Shaping a nanobody against a Hyphomicrobiales toxin

An arginine on an exposed strand was the most distinctive residue of this site on a Hyphomicrobiales toxin, offering a binder a positive charge, a long aliphatic stem and open backbone. Beside it lay a tryptophan and a tyrosine, and nearby a patch of valines reached to a helix. Every structure and outcome here was computed, and no affinity was measured.

Target sequence: MLVNITGDSLSLHGFEWDELKRSVNVQKHGIDFTDAIRVFEDDRAISVRTYSGSDSVRWVTVGLVDGRLVAVIHAQRNDRTRIISARAARNEEHKVYGPP

Starting nanobody: QVQLVESGGGLVQAGGSLRLSCAASGNIPRGYTVGWYRQTPGSQRELVATISTLEGGDAGNTNYVDSVKGRFTISGDNAKNTVYLQMSSLKPEDTAVYYCNLEQYIGKGRKEYNYWGQGTQVTVSS

Numbering runs sequentially along each chain and follows no antibody scheme. In the starting model, the binder's Thr33 (CDR1) and Ser52 (CDR2) hydrogen-bonded to the backbone of target Arg49, while its Glu103 (CDR3) formed a salt bridge with the side chain. Each variant was built on, and compared with, the best design so far, called the working design. Substitutions always refer to the binder.

Carrying Glu55Ile, the binder was predicted to be weaker than the working design. This CDR2 glutamate had formed a salt bridge with target Arg90, which isoleucine cannot do. The variant had no reliable docked model, however, so the contacts could not establish whether that bridge or some effect on the loop was responsible.

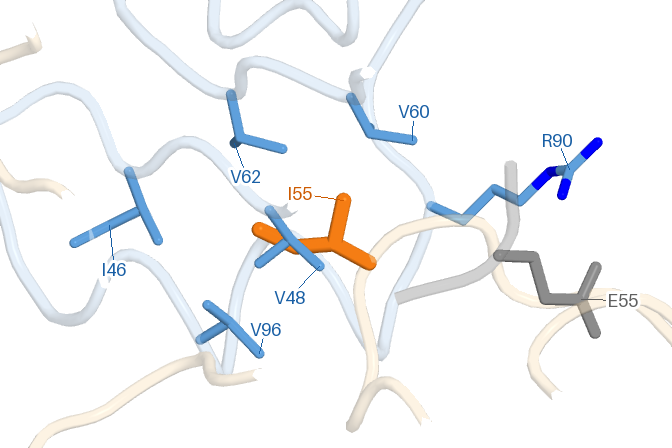
Glu55Ile laid onto the earlier pose near target Arg90, Val60 and Val96, with the old side chain gray, the new one orange and target residues blue. Each close-up shows one of several predicted models, with close polar atoms joined by dashes; the description keeps to bonds found in a majority of the models.

The Ser52Arg variant was expected to bind far less tightly than the working design. The binder's serine had hydrogen-bonded to the backbone of target Arg49, and with arginine no dependable complex emerged. A long, positive side chain probably fitted badly so close to the strand and to another arginine.

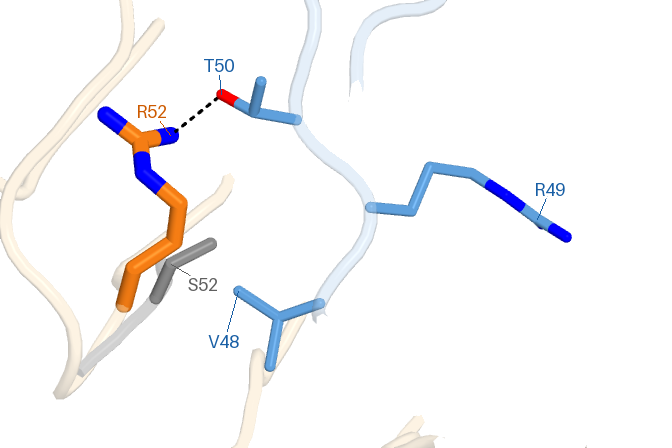
Ser52Arg with target Val48, Arg49 and Thr50.

For Thr53Met, the computed binding outlook was negative. Threonine, in CDR2, had only grazed target Val48 and Val96. Methionine might seem a natural partner for valines, but the variant could not be placed with confidence, suggesting little room for a longer side chain.

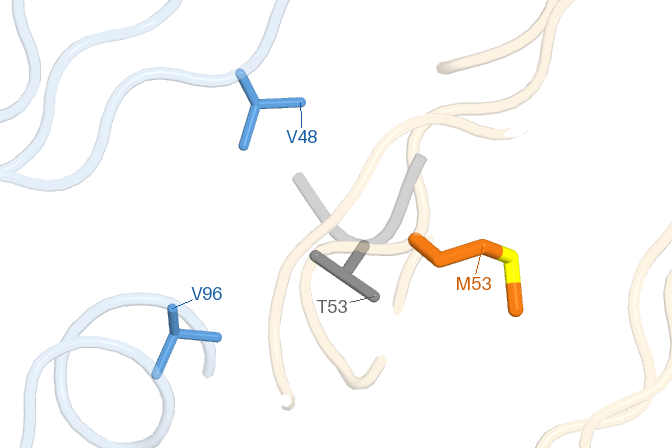
Thr53Met with target Val48 and Val96.

With Leu54Phe in place, predicted affinity held about steady. The CDR2 leucine had rested against target Val48, Val60, Glu93 and Val96, a largely hydrophobic pocket between strands and helix. Phenylalanine kept those partners and reached Ile46 and Val62, while binder Ile106 also settled against Ile46. The extra contact brought no evident gain, so the working design kept leucine.

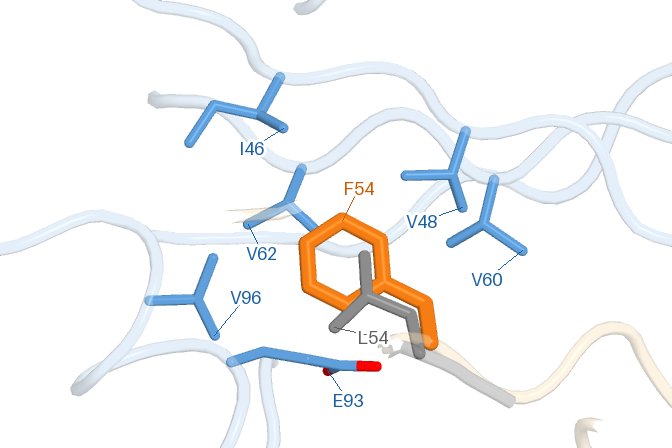
Leu54Phe among target Ile46, Val48, Val60, Val62, Glu93 and Val96.

With Gly56Asn, the binder likely ranked alongside the working design. Glycine, in CDR2, had made only glancing contact with target Thr50 and Val60, whereas asparagine lay against Thr50 and hydrogen-bonded to it. A new hydrogen bond often just replaces one made to water, which may explain the even result. Glycine stayed.

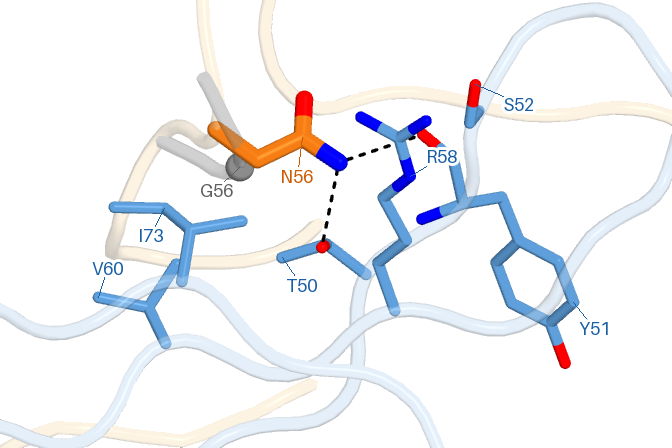
Gly56Asn near target Thr50, Arg58 and Val60.

Taking on Thr33Ile/Lys108Leu/Arg110Tyr left modelled binding about unchanged. Binder Ile33 gave up the hydrogen bond to the target's Arg49 backbone and instead lay against Val48, Arg49 and Tyr51. In CDR3, Leu108 exchanged lysine's contact with target Glu41 and salt bridge to Asp43 for packing on Phe40. Tyr110 found no stable partner, where arginine had leaned on target Ser47 and Trp59. The binder also moved, its Ala59 meeting target Ser52 and its Tyr105 no longer packing against Ser47. Gains and losses may have cancelled, and none of these substitutions was kept.

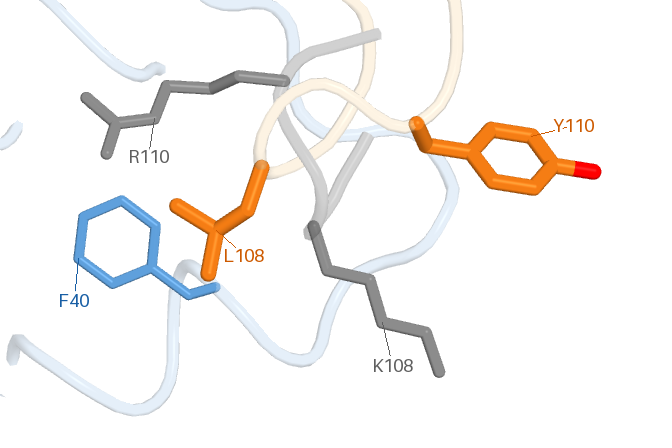
Lys108Leu and Arg110Tyr with target Phe40, the old binder laid onto the new pose.

Carrying Leu54Ala/Tyr105Ile/Ile106Asn, the binder was probably far weaker than the working design. Its CDR3 Tyr105 had paired backbone to backbone with target Ser47, lain against Ser47, Arg49 and Trp59, and hydrogen-bonded to Arg49. Binder Ile106 had merely brushed target Asp43, Ala45 and Ile46. No trustworthy pose remained. Shrinking the pocket leucine and removing the aromatic ring were both plausible causes, but could not be separated.

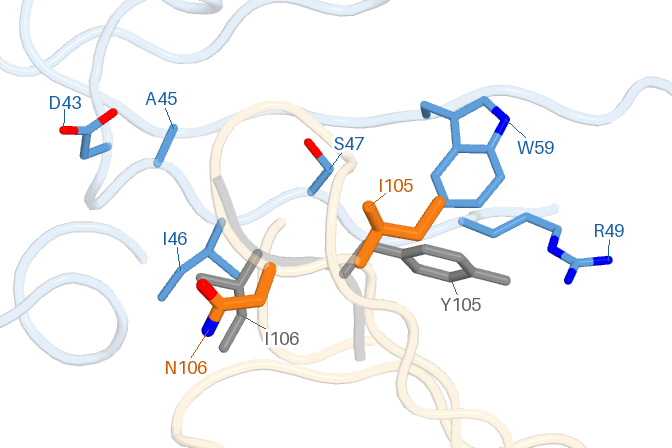
Tyr105Ile and Ile106Asn with target Ala45, Ile46, Ser47, Arg49 and Trp59.

The Arg110Asp variant was expected to bind about as well as the working design. Arginine's contact with target Ser47 and Trp59 disappeared, aspartate made no lasting replacement, and the binder shifted. That even a charge reversal was tolerated implied that the positive charge contributed little. The substitution was not adopted.

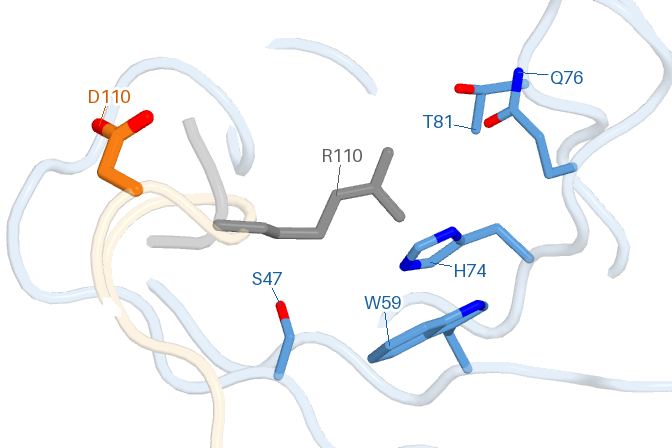
Arg110Asp near target Ser47, Trp59 and His74.

For Gly31Phe/Gly57Ala/Tyr105His, the predicted outlook was strongly negative. Binder Gly31, in CDR1, had lightly touched target Ile46, Val48 and Val96, and Gly57, in CDR2, had skimmed Ile73. Histidine put a smaller, more polar ring where tyrosine had met target Arg49 and Trp59. The complex could not be modelled reliably, and crowding at either glycine or poorer ring packing might have been responsible.

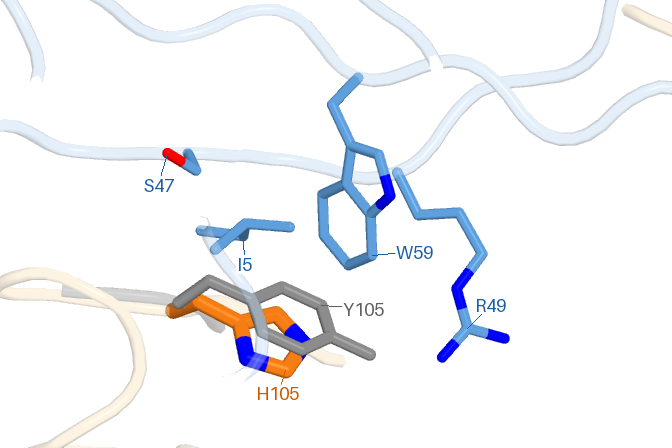
Tyr105His with target Ser47, Arg49 and Trp59.

With Leu54Trp in place, predicted affinity fell sharply. Leucine had fitted among target Val48, Val60, Glu93 and Val96, but tryptophan yielded no convincing pose. Since phenylalanine had been accepted, the pocket apparently had some spare room, though too little for a fused double ring.

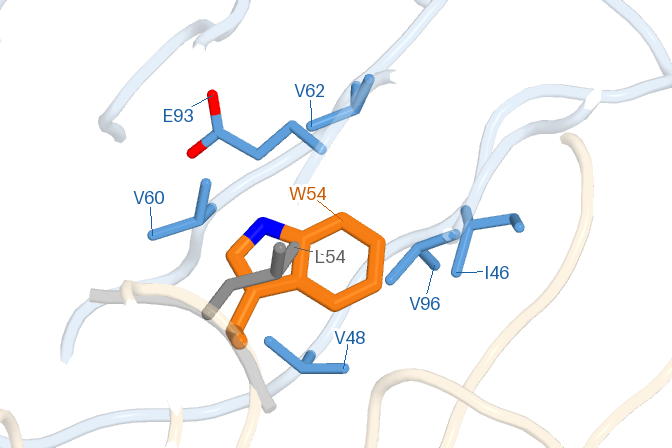
Leu54Trp among target Ile46, Val48, Val60, Val62 and Val96.

With Thr33Glu/Ser52Leu/Tyr105Arg, the binder likely ranked far below the working design. The substitutions removed both small hydroxyl residues that had addressed the target's Arg49 backbone, and replaced the ring beside its side chain with a like charge. No credible complex was found. Each change had a chemical reason to hurt, so none could be blamed alone.

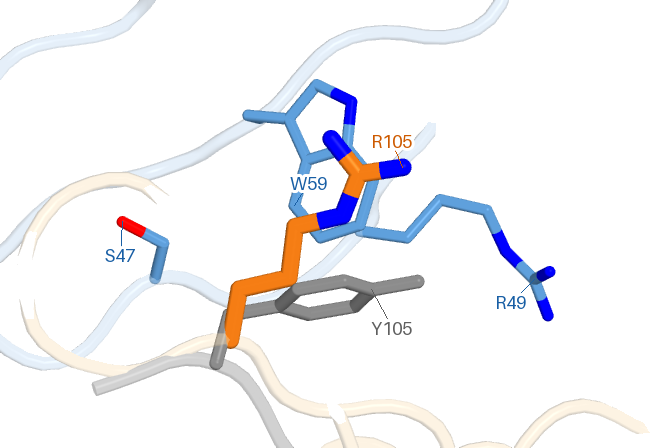
Tyr105Arg with target Ser47, Arg49 and Trp59.

Taking on Gly31Glu produced a large loss of modelled binding. Glycine had sat just within reach of target Ile46, Val48 and Val96, and the variant had no well-defined pose. Glutamate would bring bulk and charge to a nonpolar surface. As phenylalanine here had also belonged to a much weaker variant, a need for glycine's small size or backbone freedom was a reasonable inference.

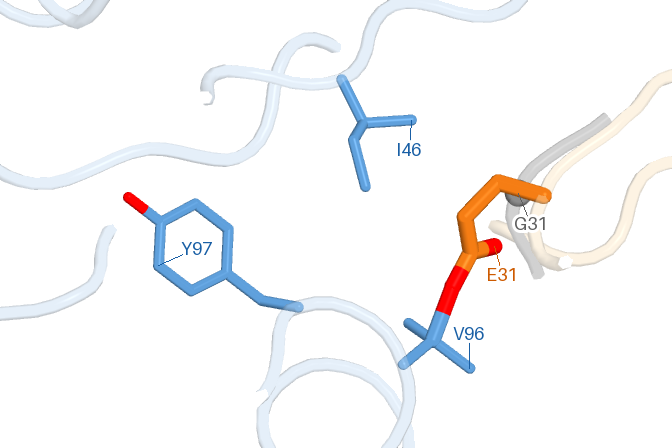
Gly31Glu near target Ile46, Val96 and Tyr97.

Carrying Thr53Ser/Tyr105Phe/Arg110Ala, the binder was predicted to be stronger, and it became the working design. Binder Ser53 grazed target Val48 and Val96 as threonine had. Phe105 kept the backbone pairing with target Ser47 and the packing on Ser47 and Trp59, but lost tyrosine's contacts with Arg49. Ala110 left Ser47 and Trp59 for target Leu10. As the pose shifted, binder Leu54 gained target Glu92, framework Leu47 left target Tyr51, and the salt bridge from Glu55 to target Arg90 broke. No single substitution could be credited, but neither that bridge nor the tyrosine hydroxyl appeared essential.

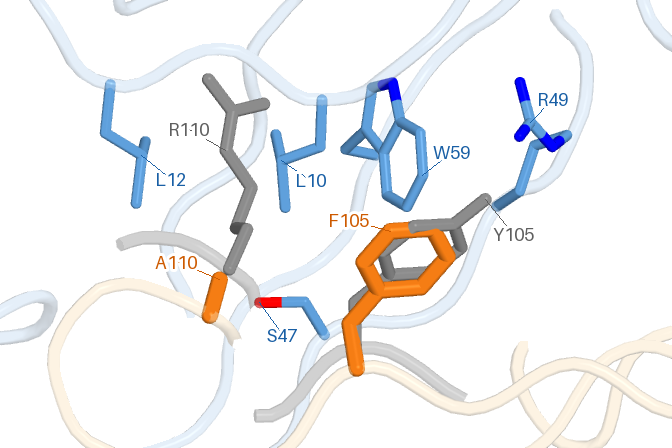
Tyr105Phe and Arg110Ala with target Leu10, Ser47, Arg49 and Trp59, the old binder laid onto the new pose.

The Leu54Tyr variant was expected to bind far less tightly than the new working design. Tyrosine reached target Ile46 and Val62, lost Glu92 and kept leucine's other partners. The binder shifted, regaining contact with target Tyr51 and the salt bridge to Arg90, and its Asp66 moved away from the like charge of target Asp55. These mostly favorable contacts did not explain the result. Phenylalanine had been tolerated on the earlier design, so the cost may have come from fitting a hydroxyl into a hydrophobic pocket.

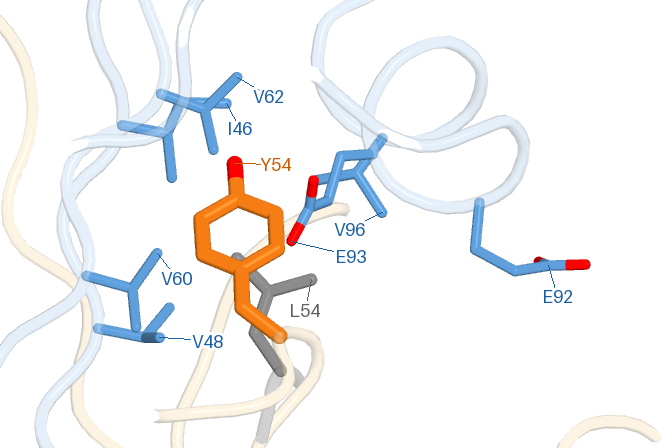
Leu54Tyr among target Ile46, Val48, Val60, Val62, Glu92 and Val96.

For Ala110Leu, the computed binding outlook was positive, and the substitution joined the working design. Alanine had touched target Leu10, whereas leucine lay against Ser47 and Trp59. Binder Phe105 regained target Arg49, binder Leu47 returned to target Tyr51, and Asp66 drew away from target Asp55. Leucine probably suited the tryptophan by offering a compact nonpolar surface without arginine's charge or tyrosine's rigid ring.

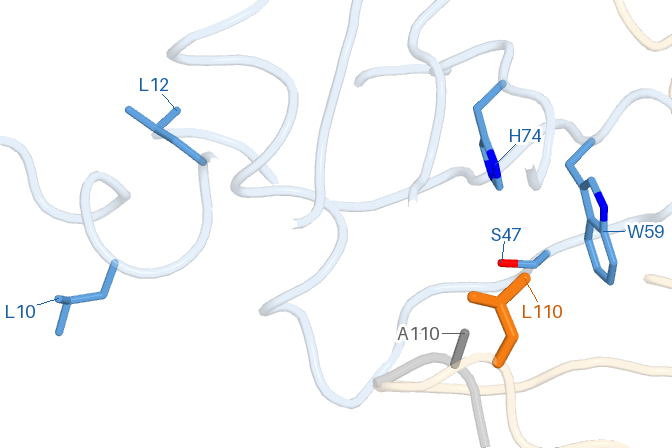
Ala110Leu with target Leu10, Leu12, Ser47 and Trp59.

With Ala59Val in place, predicted affinity rose, and this too was carried forward. The CDR2 alanine had rested on target Ser52, while valine packed against target Val57 and Arg58. Elsewhere, binder Thr33 gained packing and Glu103 a hydrogen bond with target Tyr51, and framework Asn63 met target Ser52. The branched side chain may have seated the binder more snugly along this end of the strand.

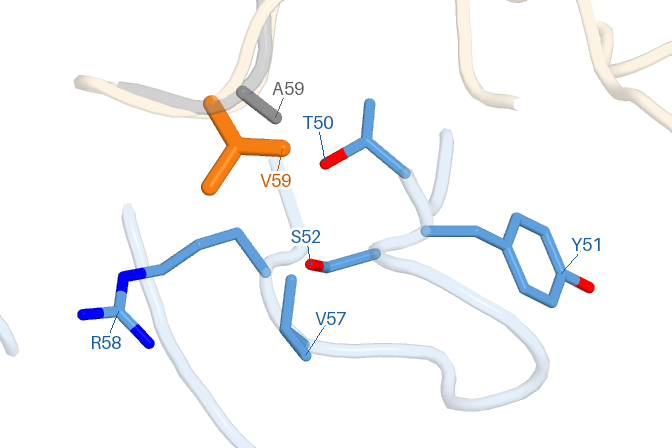
Ala59Val with target Ser52, Val57 and Arg58.

With Gly56Leu, the binder likely ranked below the working design, which kept glycine. That glycine had only skimmed target Thr50, Arg58 and Ile73. Leucine pressed against Val48, Arg49, Thr50 and Val60, and binder Asn63 gained a hydrogen bond to the target's Tyr51 backbone. However, binder Thr33 and Ser52 both lost their bonds to the Arg49 backbone, and Leu54 lost target Glu92. Unlike the polar asparagine tried earlier, leucine seemed to wedge against the strand and displace its partners.

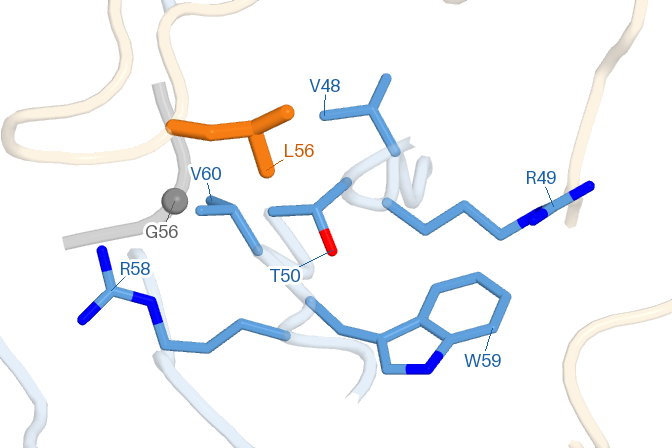
Gly56Leu with target Val48, Arg49, Thr50 and Val60.

The best design overall carried Thr53Ser/Ala59Val/Tyr105Phe/Arg110Leu. It had a confidently modelled interface and was predicted to bind far better than the starting nanobody.

Final nanobody: QVQLVESGGGLVQAGGSLRLSCAASGNIPRGYTVGWYRQTPGSQRELVATISSLEGGDVGNTNYVDSVKGRFTISGDNAKNTVYLQMSSLKPEDTAVYYCNLEQFIGKGLKEYNYWGQGTQVTVSS

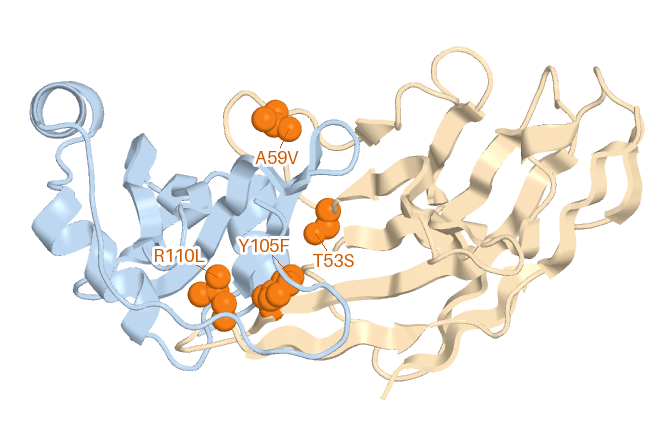
The whole final complex, with the target pale blue, the binder pale orange and side chains differing from the start as orange spheres.

The predictions favored a binder that followed the target from Ala45 to Tyr51. Binder Phe105 and Gly107 paired with the backbone of target Ser47 and Ala45, while small hydroxyl residues at binder positions 33 and 52 held the backbone of Arg49. The binder's Glu103 and Glu112 met that arginine's charge, and its framework Leu47 and CDR2 Thr50 covered target Tyr51.

Around this strand, the models preferred nonpolar side chains of measured size: leucine or phenylalanine at binder position 54 in the valine pocket, leucine at 110 against target Trp59, and valine at 59 against target Val57 and Arg58. A phenyl ring at 105 was present in every design that held its ground, although the alternatives were only tried in combinations.

The predictions argued against tyrosine or tryptophan at binder position 54, large side chains at 31, 52 and 53, isoleucine at 55 and leucine at 56. They did not reward added contact for its own sake, least of all when it cost hydrogen bonds to the target's backbone.